Side-chain substitutions in a nanobody against a Tenacibaculum response regulator

The target is a response regulator transcription factor from Tenacibaculum, possibly a single domain of it.

Target sequence: MNDSIEAPIKVEEIVFRKENEERYKSLTCKEKEVFELVIKGNSTKQISEMLFIASNTVSTHRKRIKEKLELFSSSDWFKYAIAFEIPVF

Starting nanobody, numbered sequentially like the target: DVQLVESGGGLVQPGGSLRLSCAASESIFSNNAMAWYRQGPGEQRELVAVIDPGGTAYYADSVKGRFTISRDNAKNMVYLLMSNLRPEDTAVYYCNRFAEDPWGQGTQVTVSS

Co-folded model of the target and the binder:
Amino acid sequence: MNDSIEAPIKVEEIVFRKENEERYKSLTCKEKEVFELVIKGNSTKQISEMLFIASNTVSTHRKRIKEKLELFSSSDWFKYAIAFEIPVF
Amino acid sequence: DVQLVESGGGLVQPGGSLRLSCAASESIFSNNAMAWYRQGPGEQRELVAVIDPGGTAYYADSVKGRFTISRDNAKNMVYLLMSNLRPEDTAVYYCNRFAEDPWGQGTQVTVSS
Repeated sequence: MNDSIEAPIKVEEIVFRKENEERYKSLTCKEKEVFELVIKGNSTKQISEMLFIASNTVSTHRKRIKEKLELFSSSDWFKYAIAFEIPVF
Repeated sequence: DVQLVESGGGLVQPGGSLRLSCAASESIFSNNAMAWYRQGPGEQRELVAVIDPGGTAYYADSVKGRFTISRDNAKNMVYLLMSNLRPEDTAVYYCNRFAEDPWGQGTQVTVSS
């Protein structure tokens, strides 16, 4: 009974969240960490440096995120960020 | 093939305006959410604005009401109209599809009296 009551949130975002909640919850803690850094505009190399892991490990996490969430375009990344209220800004 | 070219930056006084332009290849632009990011001196890159393929725009609180993102789908162009500029808006501005490599060189905006 939260913020969705105050102002109209797009119905499409609400539906997207409901339909994709299990996929989102399937991300590991590390994958969520990488997801948030990616949507803030960090490159694979920058994420590697920030998390102290190899660049190929970051690339593997990005691939797993894309697979688990079925991300086919940058619009799909953004839909998840908005629907799950992940801080992009 | 040119992937991303940002332009329109420059030196401007506080309170001034600038319009940034971004030319993107069709493969980067078509059917993608497009965004402007910025990186100030010694800072991490941060998202400023996003525009989805349908033209719905989203803004960081720090720029809301002052910046306007737009797109021209026929020309594969993205724009950022910046008004009432402040010194803290000083940064290199980057255009890209949301959440993906590669990146352009950016365009420098400097707000200084």

All structures and effects described here come from computational prediction and scoring of the interface, and none is measured.

The first mutant carries D101E in the binder's CDR3, where D101 only grazes the target's S43, T44 and R62. It ranks about level with the parent sequence, the best design so far, and is not kept. The longer glutamate hydrogen-bonds to target T44, but binder E100 loses its salt bridge to R62, so gain and loss may cancel.

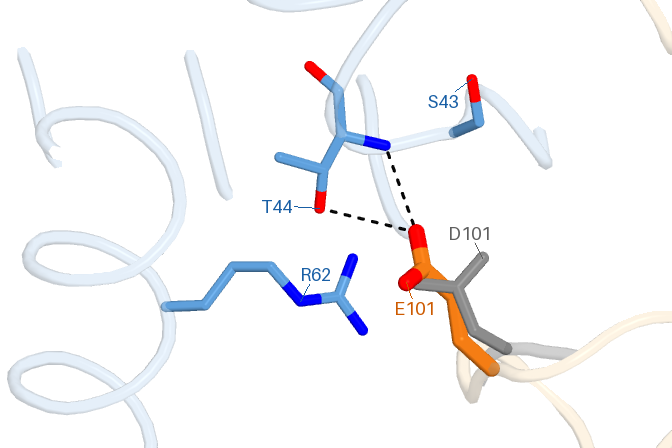
D101E near target S43, T44 and R62, with the old side chain gray, the new one orange and target residues blue. These views use one predicted model apiece and draw its polar contacts as dashes; a bond that most other predictions lack is treated as absent in the text.

F98L, also in CDR3, replaces a ring that packs against target I39, W77 and F78. The mutant is predicted to bind better and becomes the parent sequence. Leucine rests on target S74 and F78, and the binder's framework Y37 gains a hydrogen bond to the I39 backbone, although binder E100 loses its bond to W77. A smaller hydrophobic group may let the surfaces settle together more comfortably.

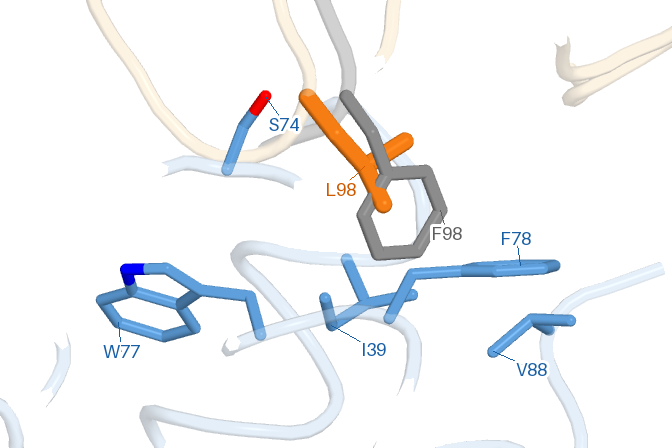
F98L with target I39, S74, W77, F78 and V88.

In CDR2, V50I enlarges a valine lying against target F78. The rank is essentially unchanged, and valine stays. Isoleucine also reaches target F89, and CDR3 packs on W77 and G41, but the loss of binder Y37's bond to I39 may offset this.

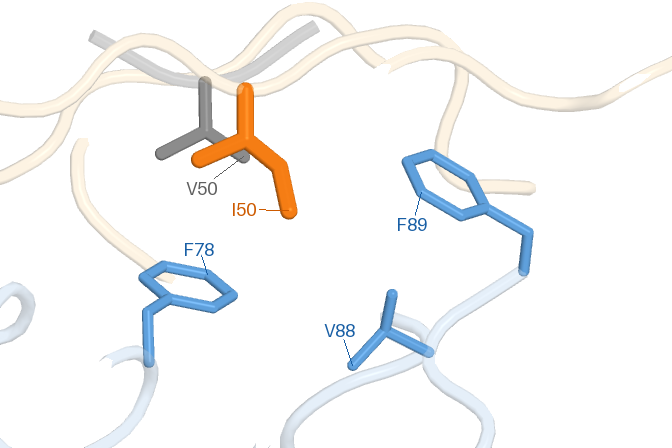
V50I with target F78, V88 and F89.

The next mutant combines N31D in CDR1 with Y59E in CDR2. The old asparagine brushes target S73 and S75, and the tyrosine brushes F89. It ranks lower and is dropped. D31 makes a backbone hydrogen bond to target S75, E59 remains peripheral, and binder Y37 loses its bond to I39. Neither new charge finds a salt bridge, though the substitutions cannot be judged separately.

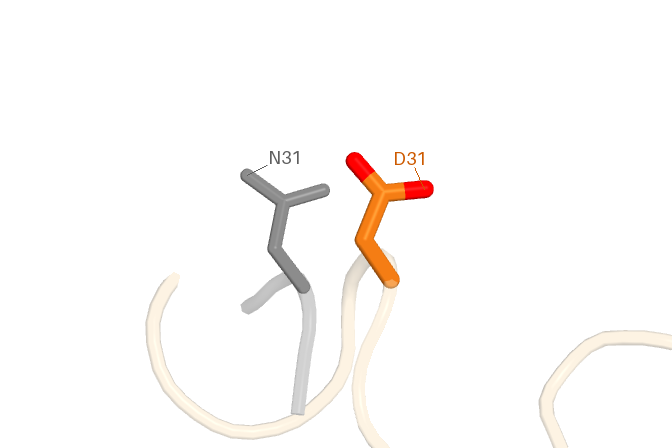
N31D, with no target residue close enough to be drawn.

L98K puts a positive charge where the binder's leucine packs on target S74 and F78. This mutant is expected to be a much weaker binder and is discarded. No reliable bound arrangement emerges, plausibly because burying a charge against a largely hydrophobic patch is costly.

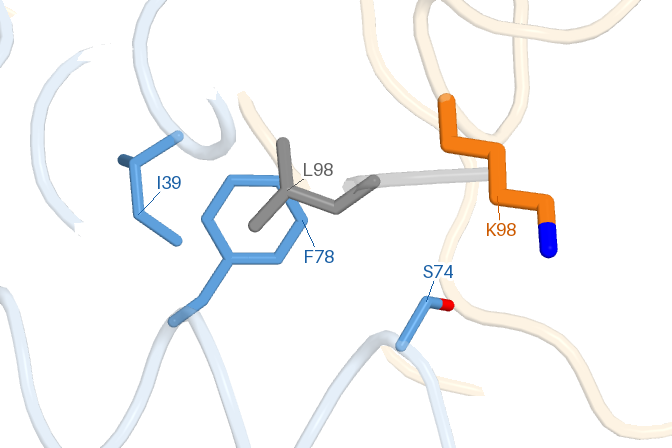
L98K with target I39, S74 and F78.

A33D and Y58F are made together. In CDR1, A33 packs on target S75 and hydrogen-bonds through its backbone to S74 and S75, while Y58 in CDR2 lies against F78 and F89. The pair is far inferior by the score, and the parent sequence stands. The model cannot place the binder with confidence. Aspartate may fit poorly in alanine's close quarters, but a role for the missing tyrosine hydroxyl is not excluded.

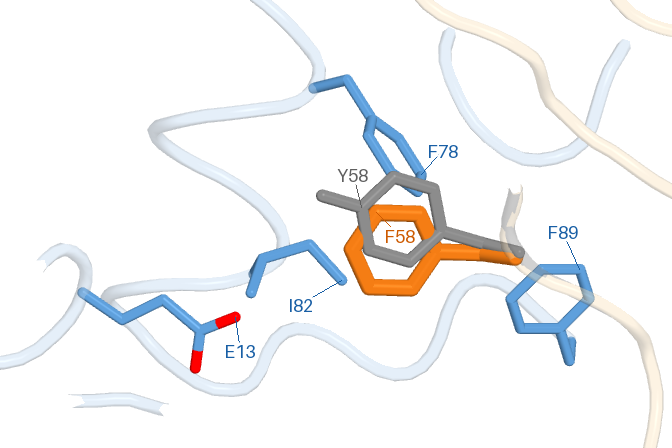
Y58F overlaid on the parent's pose, with target E13, F78, I82 and F89.

A99L alters a CDR3 residue whose backbone hydrogen-bonds to target R62. The mutant is predicted to bind worse and is set aside. Leucine packs on target S74 and W77, but the R62 bond disappears, as does binder Y37's bond to I39. The branched hydrophobic group may displace the loop.

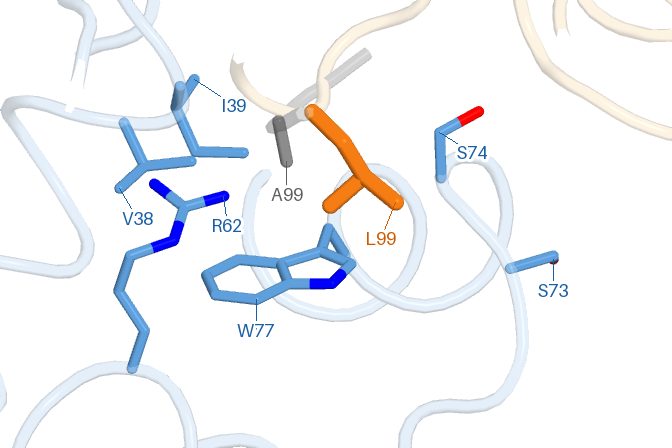
A99L with target V38, I39, R62, S73, S74 and W77.

L98M exchanges the leucine on target S74 and F78 for a flexible, similarly sized residue. The two rank about equally, so leucine is retained. Methionine packs on target I39 and F78, while binder A33 loses its packing on S75 and E100 its salt bridge to R62. The site seems to tolerate either nonaromatic hydrophobic shape.

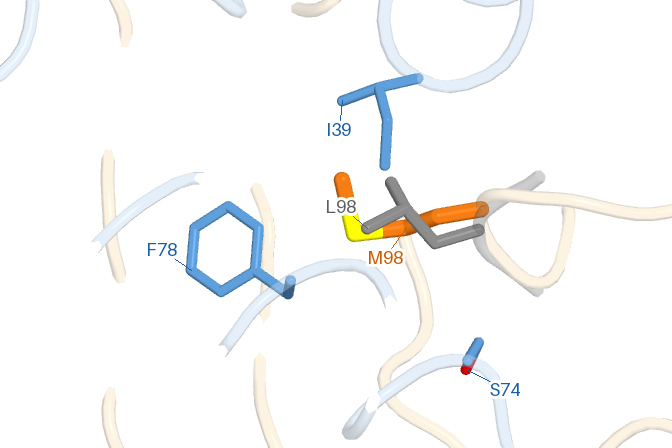
L98M with target I39, S74 and F78.

Another mutant pairs A33D with L98Y, changing the alanine beside target S74 and S75 and the leucine on S74 and F78. It ranks lower and is not adopted. Tyrosine packs on target I39, W77 and F78 and hydrogen-bonds to the I39 backbone, which binder Y37 no longer does. D33 touches S75 but lacks alanine's backbone bonds, and binder N32 stops packing on S74. Either substitution could be disturbing CDR1.

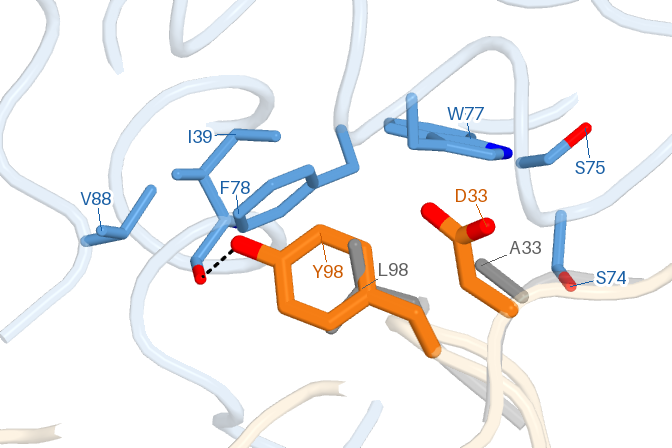
L98Y and A33D with target I39, S74, S75, W77, F78 and V88.

A33L and L98P change the same binder positions, which together contact target S74, S75 and F78. The result is inferior by the score and is dropped. L33 keeps the bond to target S75 and reaches F78, whereas P98 touches only S74. Binder N32 loses its hold on S74, and Y37 its bond to I39. Extra bulk at 33, a rigid proline at 98, or both may be responsible.

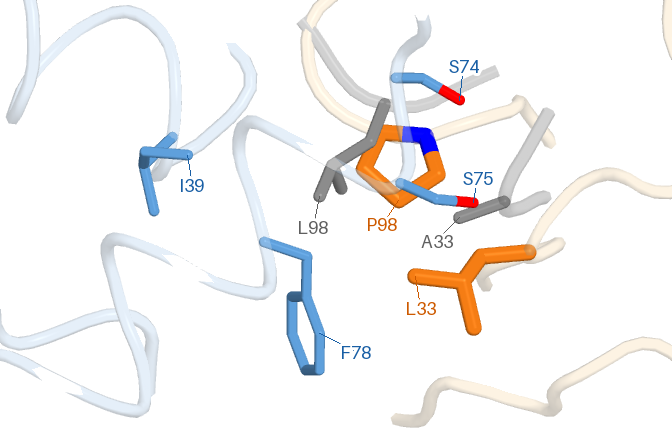
A33L and L98P with target I39, S74, S75 and F78.

N32D and A99E introduce acids into CDR1 and CDR3. Binder N32 packs on target S74 and bonds to its backbone, while the A99 backbone bonds to R62. The mutant is expected to be a stronger binder, and both substitutions enter the parent sequence. E99 forms a salt bridge with target K66 and both packs on and hydrogen-bonds to W77. D32 only skims S73 and S74, and binder A33 loses its bond to S75. The contacts point toward the glutamate, but neither change is tested alone.

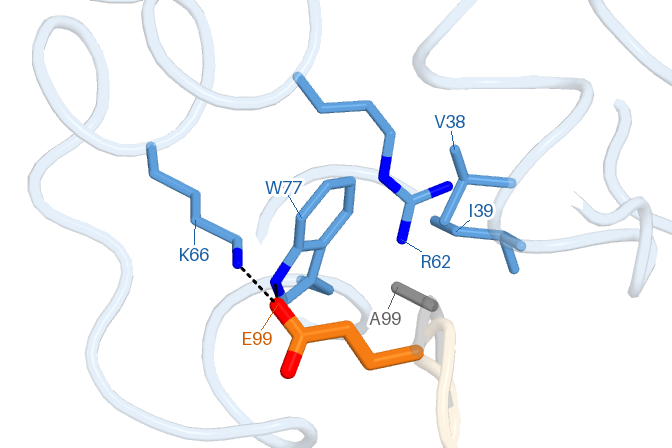
A99E with target V38, I39, R62, K66 and W77.

Next come D32Q and D101E. Binder D32 sits loosely by target S73 and S74, and D101 now has no consistent contact. This mutant ranks higher and is carried forward. Q32 packs on target S73 and hydrogen-bonds to the backbone and side chain of S74. E101 packs on S43, hydrogen-bonds to T44 and forms a salt bridge with R62. Longer side chains appear to bring polar groups within reach. D101E alone was neutral earlier, but in a different background, so the credit cannot be divided.

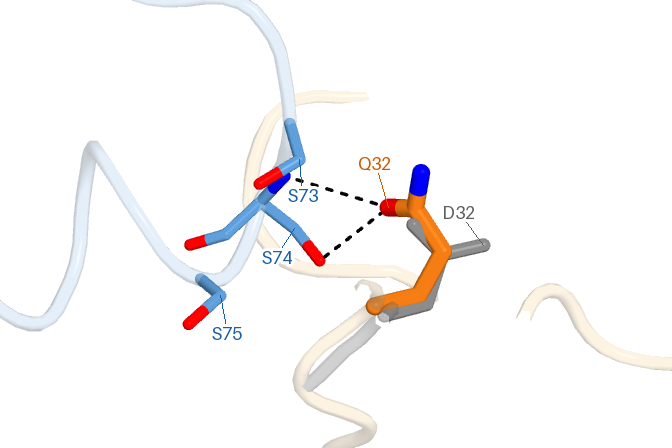
D32Q with target S73, S74 and S75.

E99G removes a binder side chain that, in the current parent sequence, forms salt bridges with target R62 and K66 and packs on W77. The mutant is superior by the score and replaces its parent. Glycine retains only the backbone hydrogen bond to R62, and binder E101 loses its packing on S43. The contacts do not explain the gain. Glycine may relieve loop strain, or the exposed salt bridges may have been worth little.

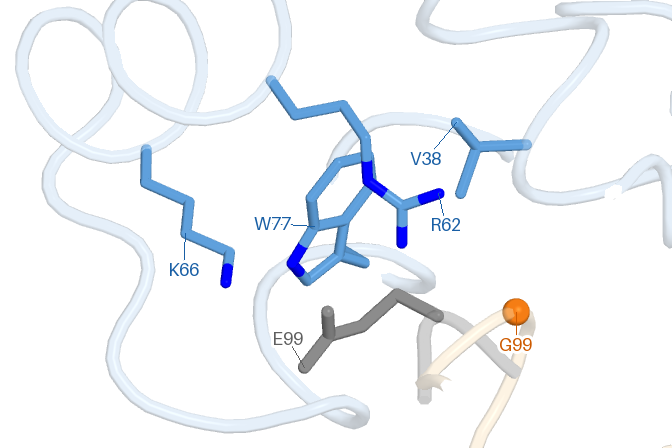
E99G with target V38, R62, K66 and W77.

T56S in CDR2 accompanies R97H in CDR3. The threonine has no persistent target contact, and the arginine only grazes target S74. The mutant is predicted to bind worse and is not kept. S56 brushes target K10, and H97 remains marginal. Binder E100 regains a salt bridge to R62, but N31, G99 and E101 lose hydrogen bonds to target S73, R62 and T44, respectively. The effect looks indirect, perhaps through loop shape.

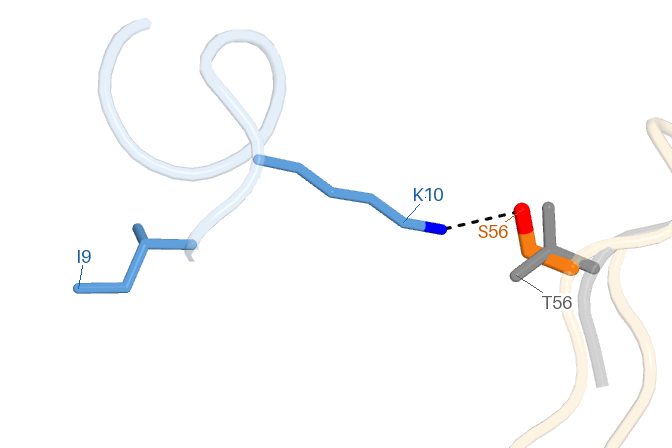
T56S with target I9 and K10.

L98F restores the original ring in place of the leucine on target S74 and F78. It ranks far lower, and leucine stays. Phenylalanine touches target I39, W77, F78 and A81, while binder Q32 loses its packing on S73. Wider contact evidently need not mean better fit, and the ring may be too bulky here.

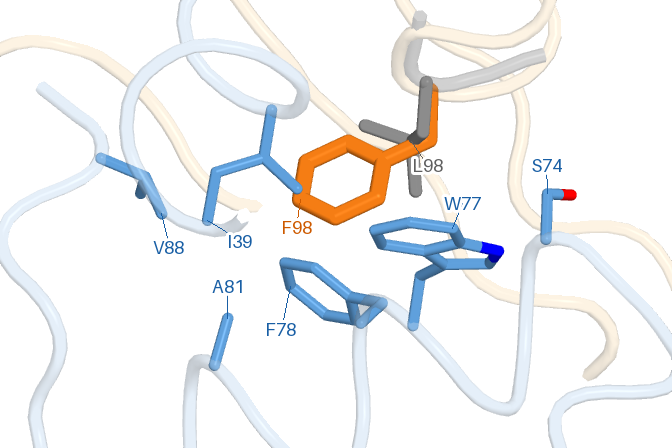
L98F with target I39, S74, W77, F78, A81 and V88.

Q32N and A33D change neighboring CDR1 residues that both hydrogen-bond to target S74 and pack on S73 and S75, respectively. The mutant is expected to be a much weaker binder and is discarded. N32 packs on target S75, D33 scarcely meets S75 and F78, and their bonds to S74 vanish. Binder N31 switches its bond from S73 to S75, and Y37 and P53 lose packing on I39 and S75, despite a new salt bridge from E100 to K66. CDR1 appears to slip along the serines, through either substitution or both.

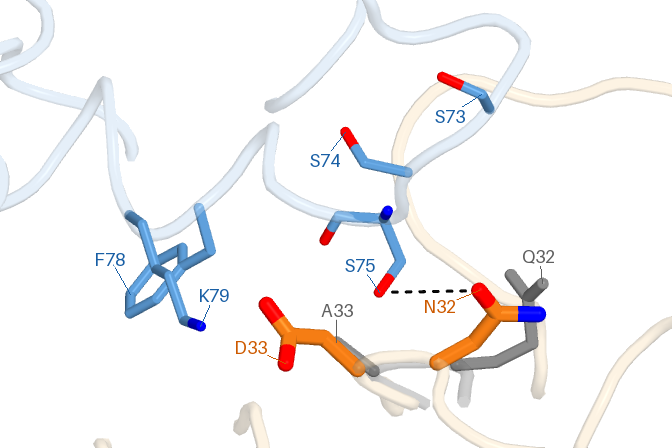
Q32N and A33D with target S73, S74, S75, F78 and K79.

The best design overall is the mutant obtained with E99G, which differs from the start by N32Q, F98L, A99G and D101E. It ranks far higher than the starting nanobody, and its interface is predicted with confidence.

Final sequence: DVQLVESGGGLVQPGGSLRLSCAASESIFSNQAMAWYRQGPGEQRELVAVIDPGGTAYYADSVKGRFTISRDNAKNMVYLLMSNLRPEDTAVYYCNRLGEEPWGQGTQVTVSS

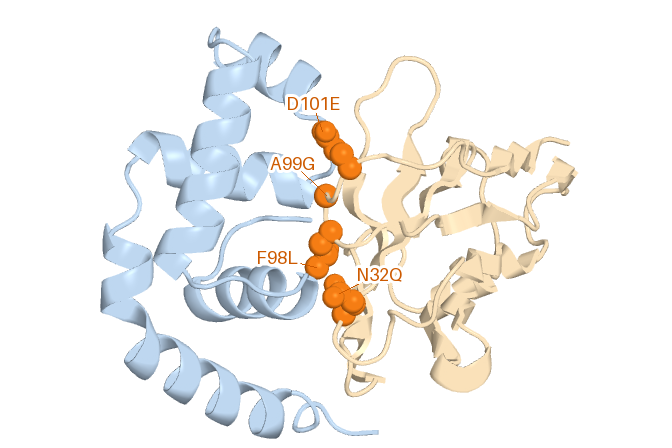
The final complex, with the target pale blue, the binder pale orange and side chains that differ from the start as orange spheres.

The predictions favor a binder that covers the target's hydrophobic patch and anchors its polar edges. Binder L47, V50, Y58 and A60 together cover target F78, I82, V88 and F89, while framework Y37, R45 and W103 hold the stretch from I39 to G41. Position 98 does best with a medium-sized hydrophobic residue, leucine or comparably methionine, against target F78. Phenylalanine and lysine are disfavored there, and tyrosine and proline appear only in lower-ranking pairs.

At the target's serines, S73 to S75, the favored arrangement is glutamine at binder position 32 and alanine at 33, with backbone hydrogen bonds from CDR1. Every mutant containing A33D ranks lower, although it never occurs alone. Near target T44 and R62, the predictions favor glycine at 99, with its backbone bonded to R62, and accommodate glutamate at 101. They caution against leucine at 99, and against added contacts that cost the surrounding hydrogen bonds.